Engineer: The target is the crossover junction endodeoxyribonuclease RusA, with this sequence: MEVWMPWPPSTNRIWRNVGKRTLLSKEARLFRNRARGELLAQGAANRQLAGRVAVEVVLYPKNGRAFDIDNKLKALLDALTFSRVWLDDGQVDEIRVVRGPQQEEARARVTIMEMAGGEHGHGTGEADGGGDDDA

The starting minibinder is: GPEEAERILRAVLKNMPSFSEEEGRRLLLRIRSRENLIEATRLFLPGPREGDPETERQARLVADYLMSQQ

This is the structural model for those sequences.
């Protein structure tokens, strides 16, 4: 499944402090609402993928300014969860983040790939007698 | 009626801060699923009250109005 998402805020811009409280920033709230609207329009919202997934993110910046590509992931993954594209971001076994070429409009292309042999990802990695998580 | 649906739609479009009114209308008209269109309309209705029958009525009214224009 391939979707376009708006340019996300960096992780350090998701929250803000107001007095003694930590609140969702205005930028993060606007991003989340725009992302949900776009995911609804693309038919991705409420798909509720339940299996193990691999995720590829291609980030298309609007200019040549430096940014840390890993700092864009949290907002994108949170928006996918809140839009019920999947059930929980704990379903993600693999993430690839790629810097794409500059475009006029900053955007993210997100590809979600269901993992072979683990279409119901809640059981495969944990139930296979795979040693480490057997406790 | 259509007049009420259009008034509520204008309120929805003005409450889509990440979108111009033109962008918001185009986004809503791209939604082919009635259920997704109801959800999108509800997302941007002013004064979101979860479970409120009037909010749900308004979302359905606008969604049905928009579906008729597709």
């Amino acid at each position: 499944m391939e979707v376009w998402m708006p340019w996300p805020p960096s992780t350090n811009r998701i929250w803000r402090n107001v007095g003694k409280r930590t609140l969702l920033s205005k930028e993060a709230r606007l991003f989340r609402n725009r992302a949900r609207g776009e995911l609804l329009a693309q038919g991705a919202a409420n798909r509720q993928l339940a299996g193990r997934v691999a995720v590829e993110v291609v980030l298309y910046p609007k200019n040549g300014r430096a940014f840390d590509i890993d700092n864009k992931l949290k907002a994108l993954l949170d928006a996918l969860t809140f839009s019920r594209v999947w059930l929980d971001d704990g379903q993600v076994d693999e993430i690839r983040v790629v810097r794409g070429p500059q475009q006029e409009e900053a955007r993210a292309r997100v590809t979600i790939m269901e993992m072979a042999g683990g279409e119901h990802g809640h059981g495969t990695g944990e139930a296979d007698g795979g040693g480490d998580d057997d406790a | 009626g259509p007049e009420e649906a259009e008034r509520i739609l204008r309120a929805v479009l003005k409450n889509m801060p990440s979108f111009s009114e033109e962008e918001g209308r185009r986004l809503l008209l791209r939604i082919r699923s009635r259920e997704n269109l109801i959800e999108a309309t509800r997302l941007f209705l002013p004064g979101p009250r979860e479970g409120d029958p009037e909010t749900e009525r308004q979302a359905r009214l606008v969604a049905d109005y928009l579906m008729s224009q597709q």

Analyst: Every structure and binding effect here is inferred by computation, not observed.

Engineer: In helix 2, binder L27 rests against target G37, E38 and A41, while binder T41 and P48 make no steady contact. Is L27R+T41V+P48Y predicted to strengthen binding?

Analyst: No, predicted binding gets much weaker, and the mutant has no reliable pose. Only L27R alters a contact, making it the natural suspect, but three simultaneous substitutions leave the cause open.

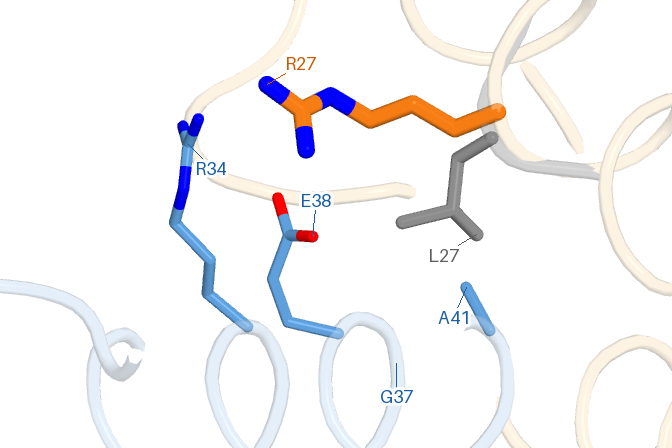
L27R overlaid on the earlier pose by target R34, G37, E38 and A41, with the old side chain gray, the new one orange and target residues blue. In every panel, a dashed line is a polar contact in that particular model; the text follows the consensus of the predictions, so the two can differ.

Engineer: Binder P17, in a loop, touches target L30. How does P17K+L27R alter the way the binder recognises the target?

Analyst: Predicted recognition worsens, again without a dependable pose. Both mutants share L27R, so a long, charged side chain may fit poorly there in the starting arrangement, though it hasn't been isolated.

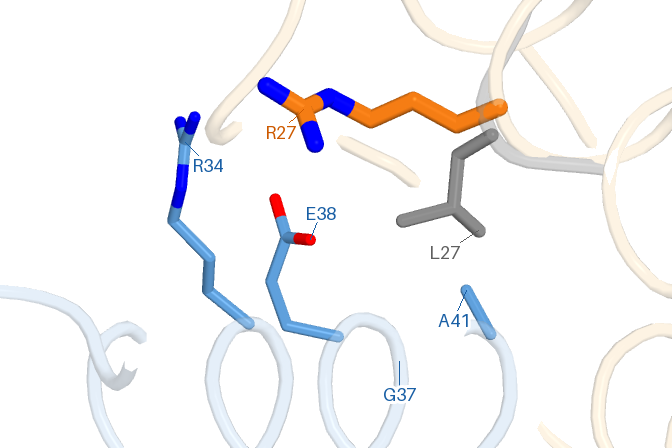
L27R overlaid on the earlier pose, near target R34, G37, E38 and A41.

Engineer: Binder L43, in helix 3, lies against target R36. Tell me whether L43H affects binding.

Analyst: It seems to: predicted binding weakens, and the binder cannot be placed with confidence. Leucine probably suits the nonpolar stretch of the arginine side chain better than a polar ring does.

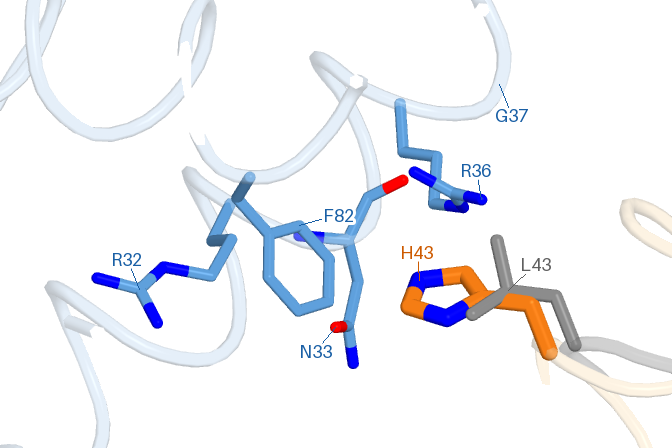
L43H beside target R32, N33, R36, G37 and F82.

Engineer: Does T41V+P48Y, at those two binder positions without steady contacts, strengthen predicted binding?

Analyst: No, it stays about the same, and neither new residue engages the target. That points to L27R as the trouble in the first mutant, at least in that setting. The starting design remains the running best.

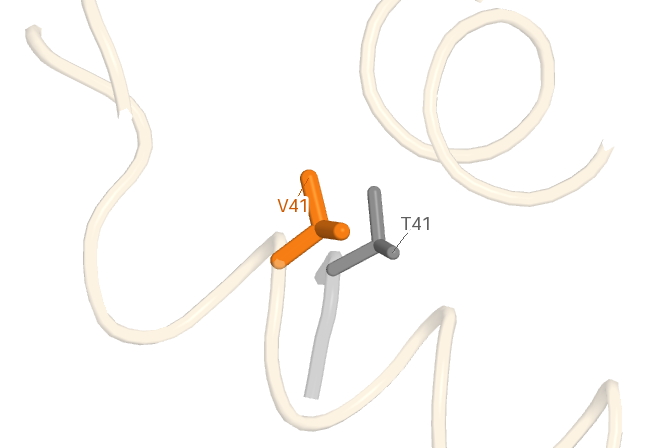
T41V, with no target residue close enough to draw.

Engineer: How does P17K alone, replacing the proline against target L30, alter recognition?

Analyst: Predicted recognition improves greatly, and this becomes the running best. Binder K17 still touches target L30, and binder E23 comes near target E105, a like charge, so the contacts don't explain the gain. Removing proline may let the loop settle more comfortably.

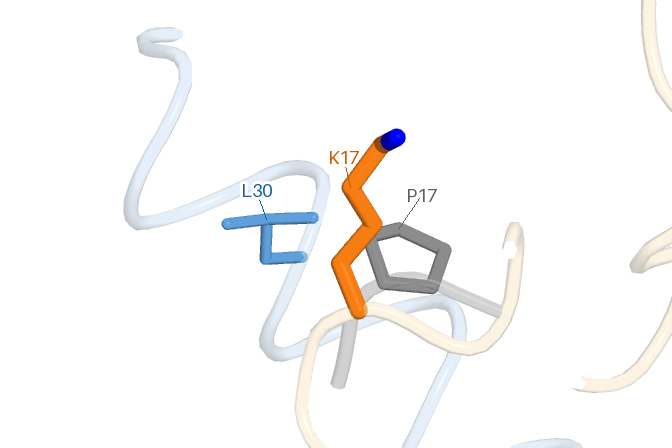
P17K next to target L30.

Engineer: In the starting pose, binder F19 leans on target R34, binder L27 on target G37, E38 and A41, and binder I31 on target L40 and A41. Tell me whether F19L+L27V+I31V affects binding.

Analyst: It seems to: predicted binding weakens. The pose shifts, putting binder L19 against target W4 and Q42, binder V27 against target A41 and Q42, and binder V31 against target A41 only. Binder S18 leaves target R34 for W4 and M5. All three side chains shrink, so looser packing is plausible, but I can't blame any one.

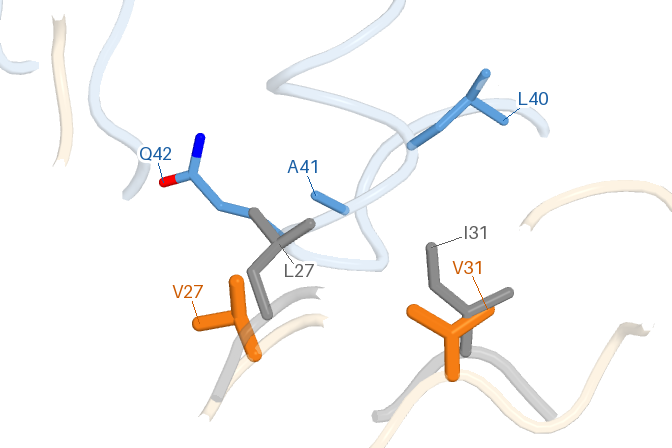
L27V and I31V near target L40, A41 and Q42, with the old binder laid onto the new pose.

Engineer: Neither binder V12, in helix 1, nor binder P48, in a loop, has a steady target contact. Is V12I+P48Y expected to strengthen binding?

Analyst: Yes, it strengthens predicted binding, and both substitutions join the running best. Neither new residue makes a steady contact, and binder L27 loses target A41, so the interface offers no explanation. The effect may lie within the binder's own fold.

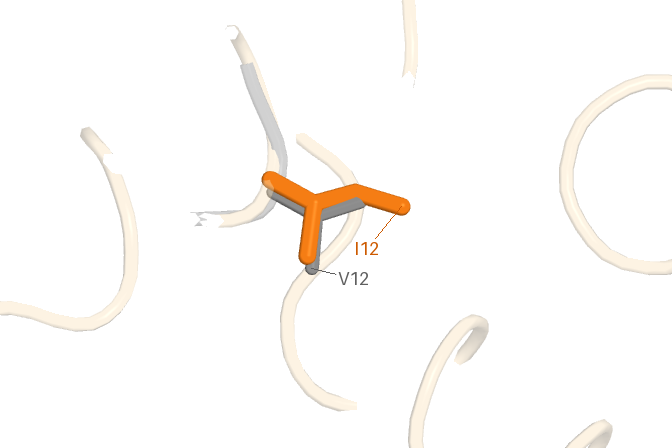
V12I, with no target residue within drawing range.

Engineer: Binder L27 now touches target G37 and E38, binder N36 in helix 3 touches target L40, and binder R49 has no steady partner. How does L27R+N36E+R49P alter recognition?

Analyst: Predicted recognition improves, and all three carry forward in the running best. The pose shifts: binder R27 lies against target A41 and Q42, binder E36 keeps target L40, and binder P49 stays free of steady contact. Binder S18 and F19 leave target R34, which binder N15 now touches. The binder's K17 backbone hydrogen-bonds to target E38, and its S18 to the target's M5 backbone. Arginine at 27 is evidently tolerated in this setting, though no single substitution can take the credit.

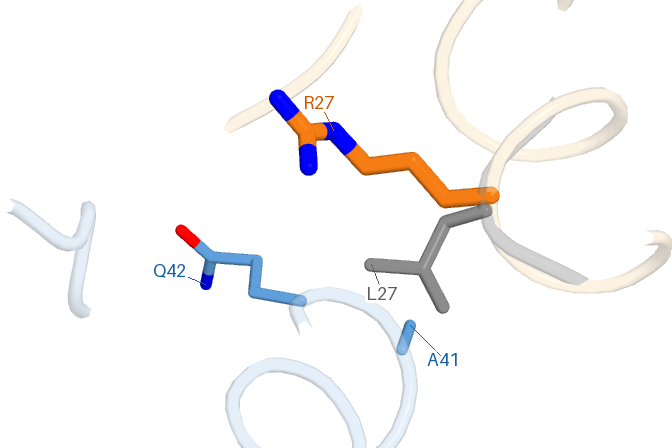
L27R by target A41 and Q42, with the old binder laid onto the new pose.

Engineer: Binder R32 and L45 are loop residues with no steady hold on the target. Tell me whether R32S+L45Y affects binding.

Analyst: It seems to: predicted binding weakens sharply, and no trustworthy pose emerges. Direct contacts don't account for that. One or both original residues may support the loops flanking helix 3.

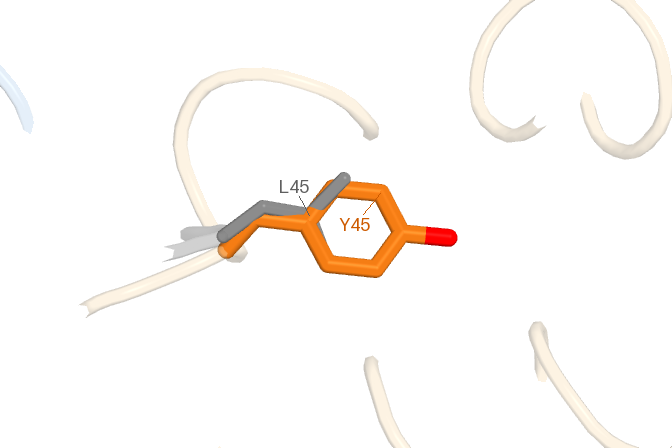
L45Y, with no target residue near enough to show.

Engineer: Binder S18 hydrogen-bonds to target E38 and the backbone of target M5, and its own backbone bonds to target E38 and R107. Does S18L strengthen predicted binding?

Analyst: No, it gets much weaker. Binder L18 packs against target W4, E38 and R107, but those hydrogen bonds disappear. So do the bond from binder K17 to target E38 and the contact between binder F19 and target W4. A small hydroxyl side chain probably fits this polar network in a way bulky leucine cannot.

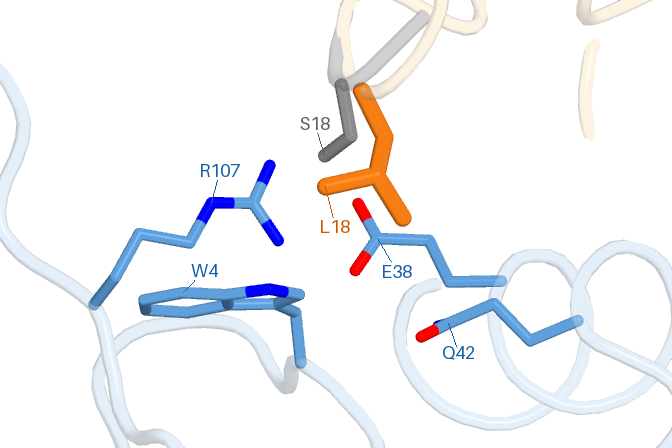
S18L among target W4, E38, Q42 and R107, with the old binder laid onto the new pose.

Engineer: Binder F19 nestles against target W4, E38 and Q42. Binder E39 forms a salt bridge with target R36 and touches target L40, while binder E50 only grazes target R29. How does F19V+E39D+E50Q alter recognition?

Analyst: Predicted recognition worsens greatly, leaving no convincing pose. Valine offers less surface than the aromatic ring, and aspartate keeps the charge but shortens its reach. Either could matter, and E50Q can't be ruled out.

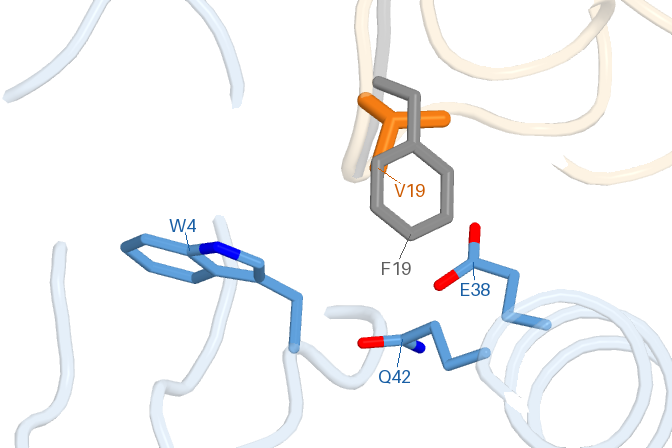
F19V overlaid on the earlier pose, near target W4, E38 and Q42.

Engineer: Binder R27 touches target A41 and Q42, binder E39 pairs with target R36, and binder A40 sits against target L40. Tell me whether R27M+E39G+A40N affects binding.

Analyst: It seems to: predicted binding weakens greatly, in a different pose. Binder M27 keeps only target A41, binder N40 still meets target L40, and binder G39 merely brushes target N46. Losing the salt bridge is a plausible cause, as is glycine loosening helix 3, but the substitutions aren't separated.

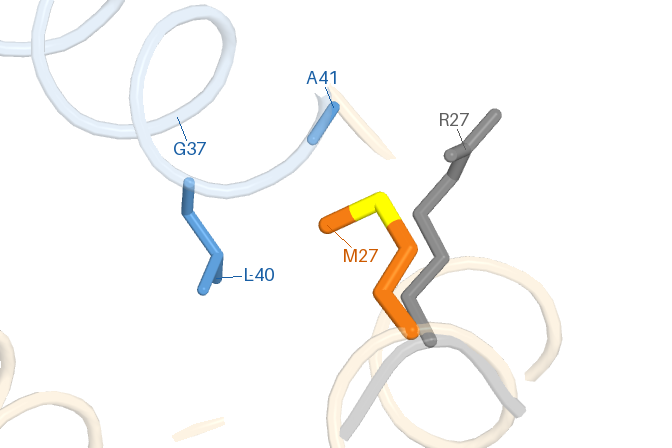
R27M near target G37, L40 and A41, with the old binder laid onto the new pose.

Engineer: Binder E36 rests on target L40. Is E36F predicted to strengthen binding?

Analyst: No, predicted binding gets weaker. Binder F36 only skims target L40 and N46. A hydrophobic neighbour apparently isn't enough, perhaps because the rigid ring cannot lie against it as a flexible side chain can.

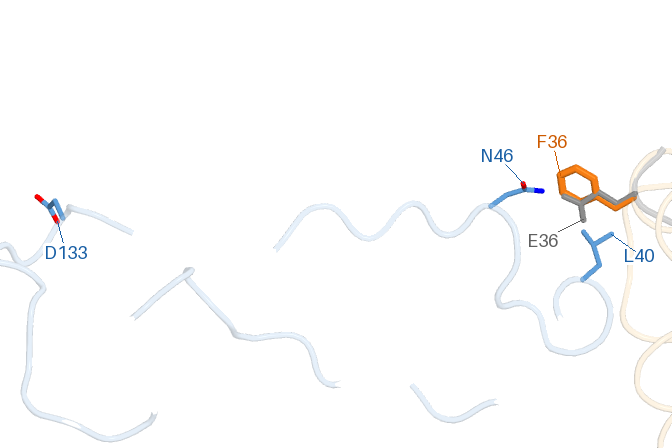
E36F near target L40, N46 and D133.

Engineer: Binder S18 bonds to target M5, E38 and R107, binder E36 touches target L40, and binder L43 covers target N33, R36 and G37. How does S18M+E36L+L43I alter recognition?

Analyst: Predicted recognition becomes far worse. Binder M18 lies against target E38 and Q42 without the serine's hydrogen bonds, binder L36 keeps target L40, and binder I43 loses target N33. As with S18L, binder K17 loses its bond to target E38 and binder F19 leaves target W4. That repetition implicates position 18, though the other substitutions may contribute.

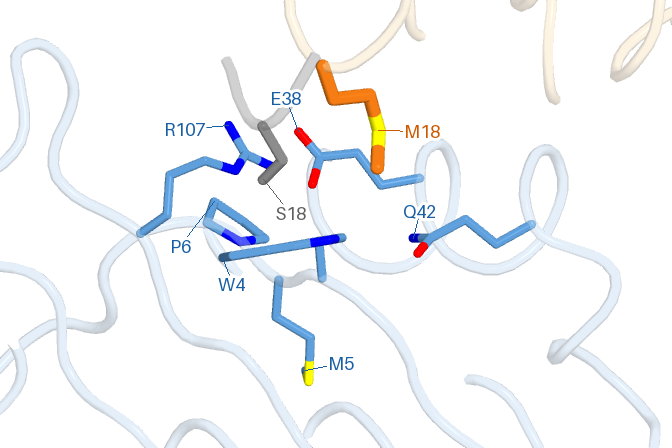
S18M among target W4, M5, P6, E38, Q42 and R107.

Engineer: The backbone of binder K17 hydrogen-bonds to target E38. Tell me whether K17P, restoring the original residue, affects binding.

Analyst: It seems to: predicted binding weakens greatly. Binder P17 touches target P6 and E38, but the hydrogen bond is gone. Proline has no backbone NH to donate and restricts the loop's shape. Since it fares worse in both poses, lysine's advantage may lie more in its backbone than its charge.

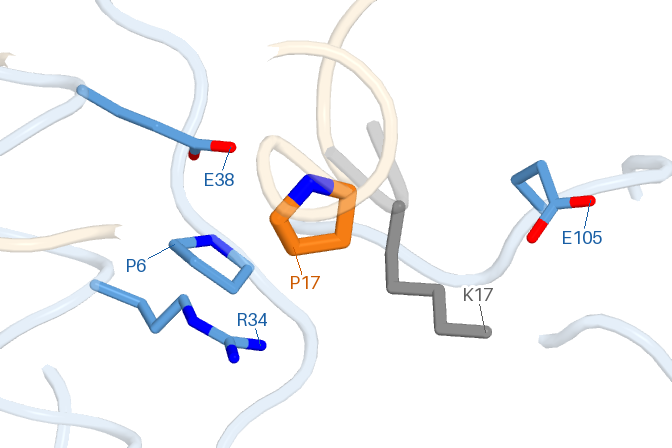
K17P near target P6, R34, E38 and E105.

Engineer: Does E36R, reversing the charge of the binder residue on target L40, strengthen predicted binding?

Analyst: No, it gets much weaker. Binder R36 finds no steady partner, and binder I31 loses target A41, although binder S18 gains contact with target W4. Like phenylalanine, arginine may be too large to sit well here, and its charge may add to the cost.

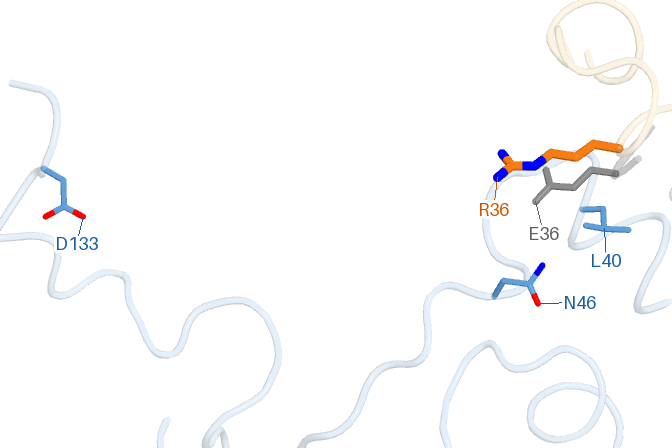
E36R near target L40, N46 and D133.

Engineer: Which design comes out best overall?

Analyst: The one carrying V12I+P17K+L27R+N36E+P48Y+R49P. It is predicted to bind far better than the start, with a confidently modelled interface: GPEEAERILRAILKNMKSFSEEEGRRRLLRIRSREELIEATRLFLPGYPEGDPETERQARLVADYLMSQQ

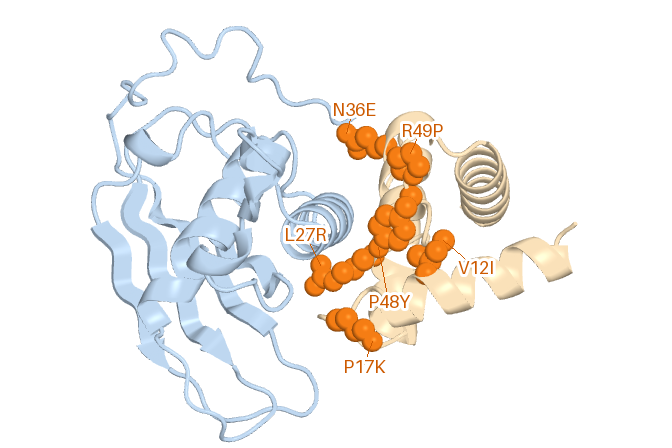
The whole final complex, with the target pale blue, the binder pale orange and side chains that differ from the start as orange spheres.

Engineer: What does this target want from a binder?

Analyst: The predictions favor a loop that hydrogen-bonds to target M5, E38 and R107. That calls for a non-proline residue such as lysine at binder position 17 and a small, polar serine at 18. Phenylalanine at 19 adds packing against target W4, E38 and Q42, though it was never changed alone.

Along the target's helix, they favor binder L43 over target N33, R36 and G37, and glutamate's reach at binder 39 for the salt bridge to target R36. Binder E36 and A40 meet target L40, and binder R27 and I31 meet target A41, although that arginine helps only as part of a combination with a shifted pose. Binder F44 covers target R34, G37 and E38, and binder Y48 reaches target K26.

The predictions argue against proline at binder 17, bulky hydrophobic residues at 18, histidine at 43, and phenylalanine or arginine at 36. They also urge caution in shrinking several contact residues together or changing binder R32 and L45 as a pair, since even positions without steady contacts can sway predicted binding.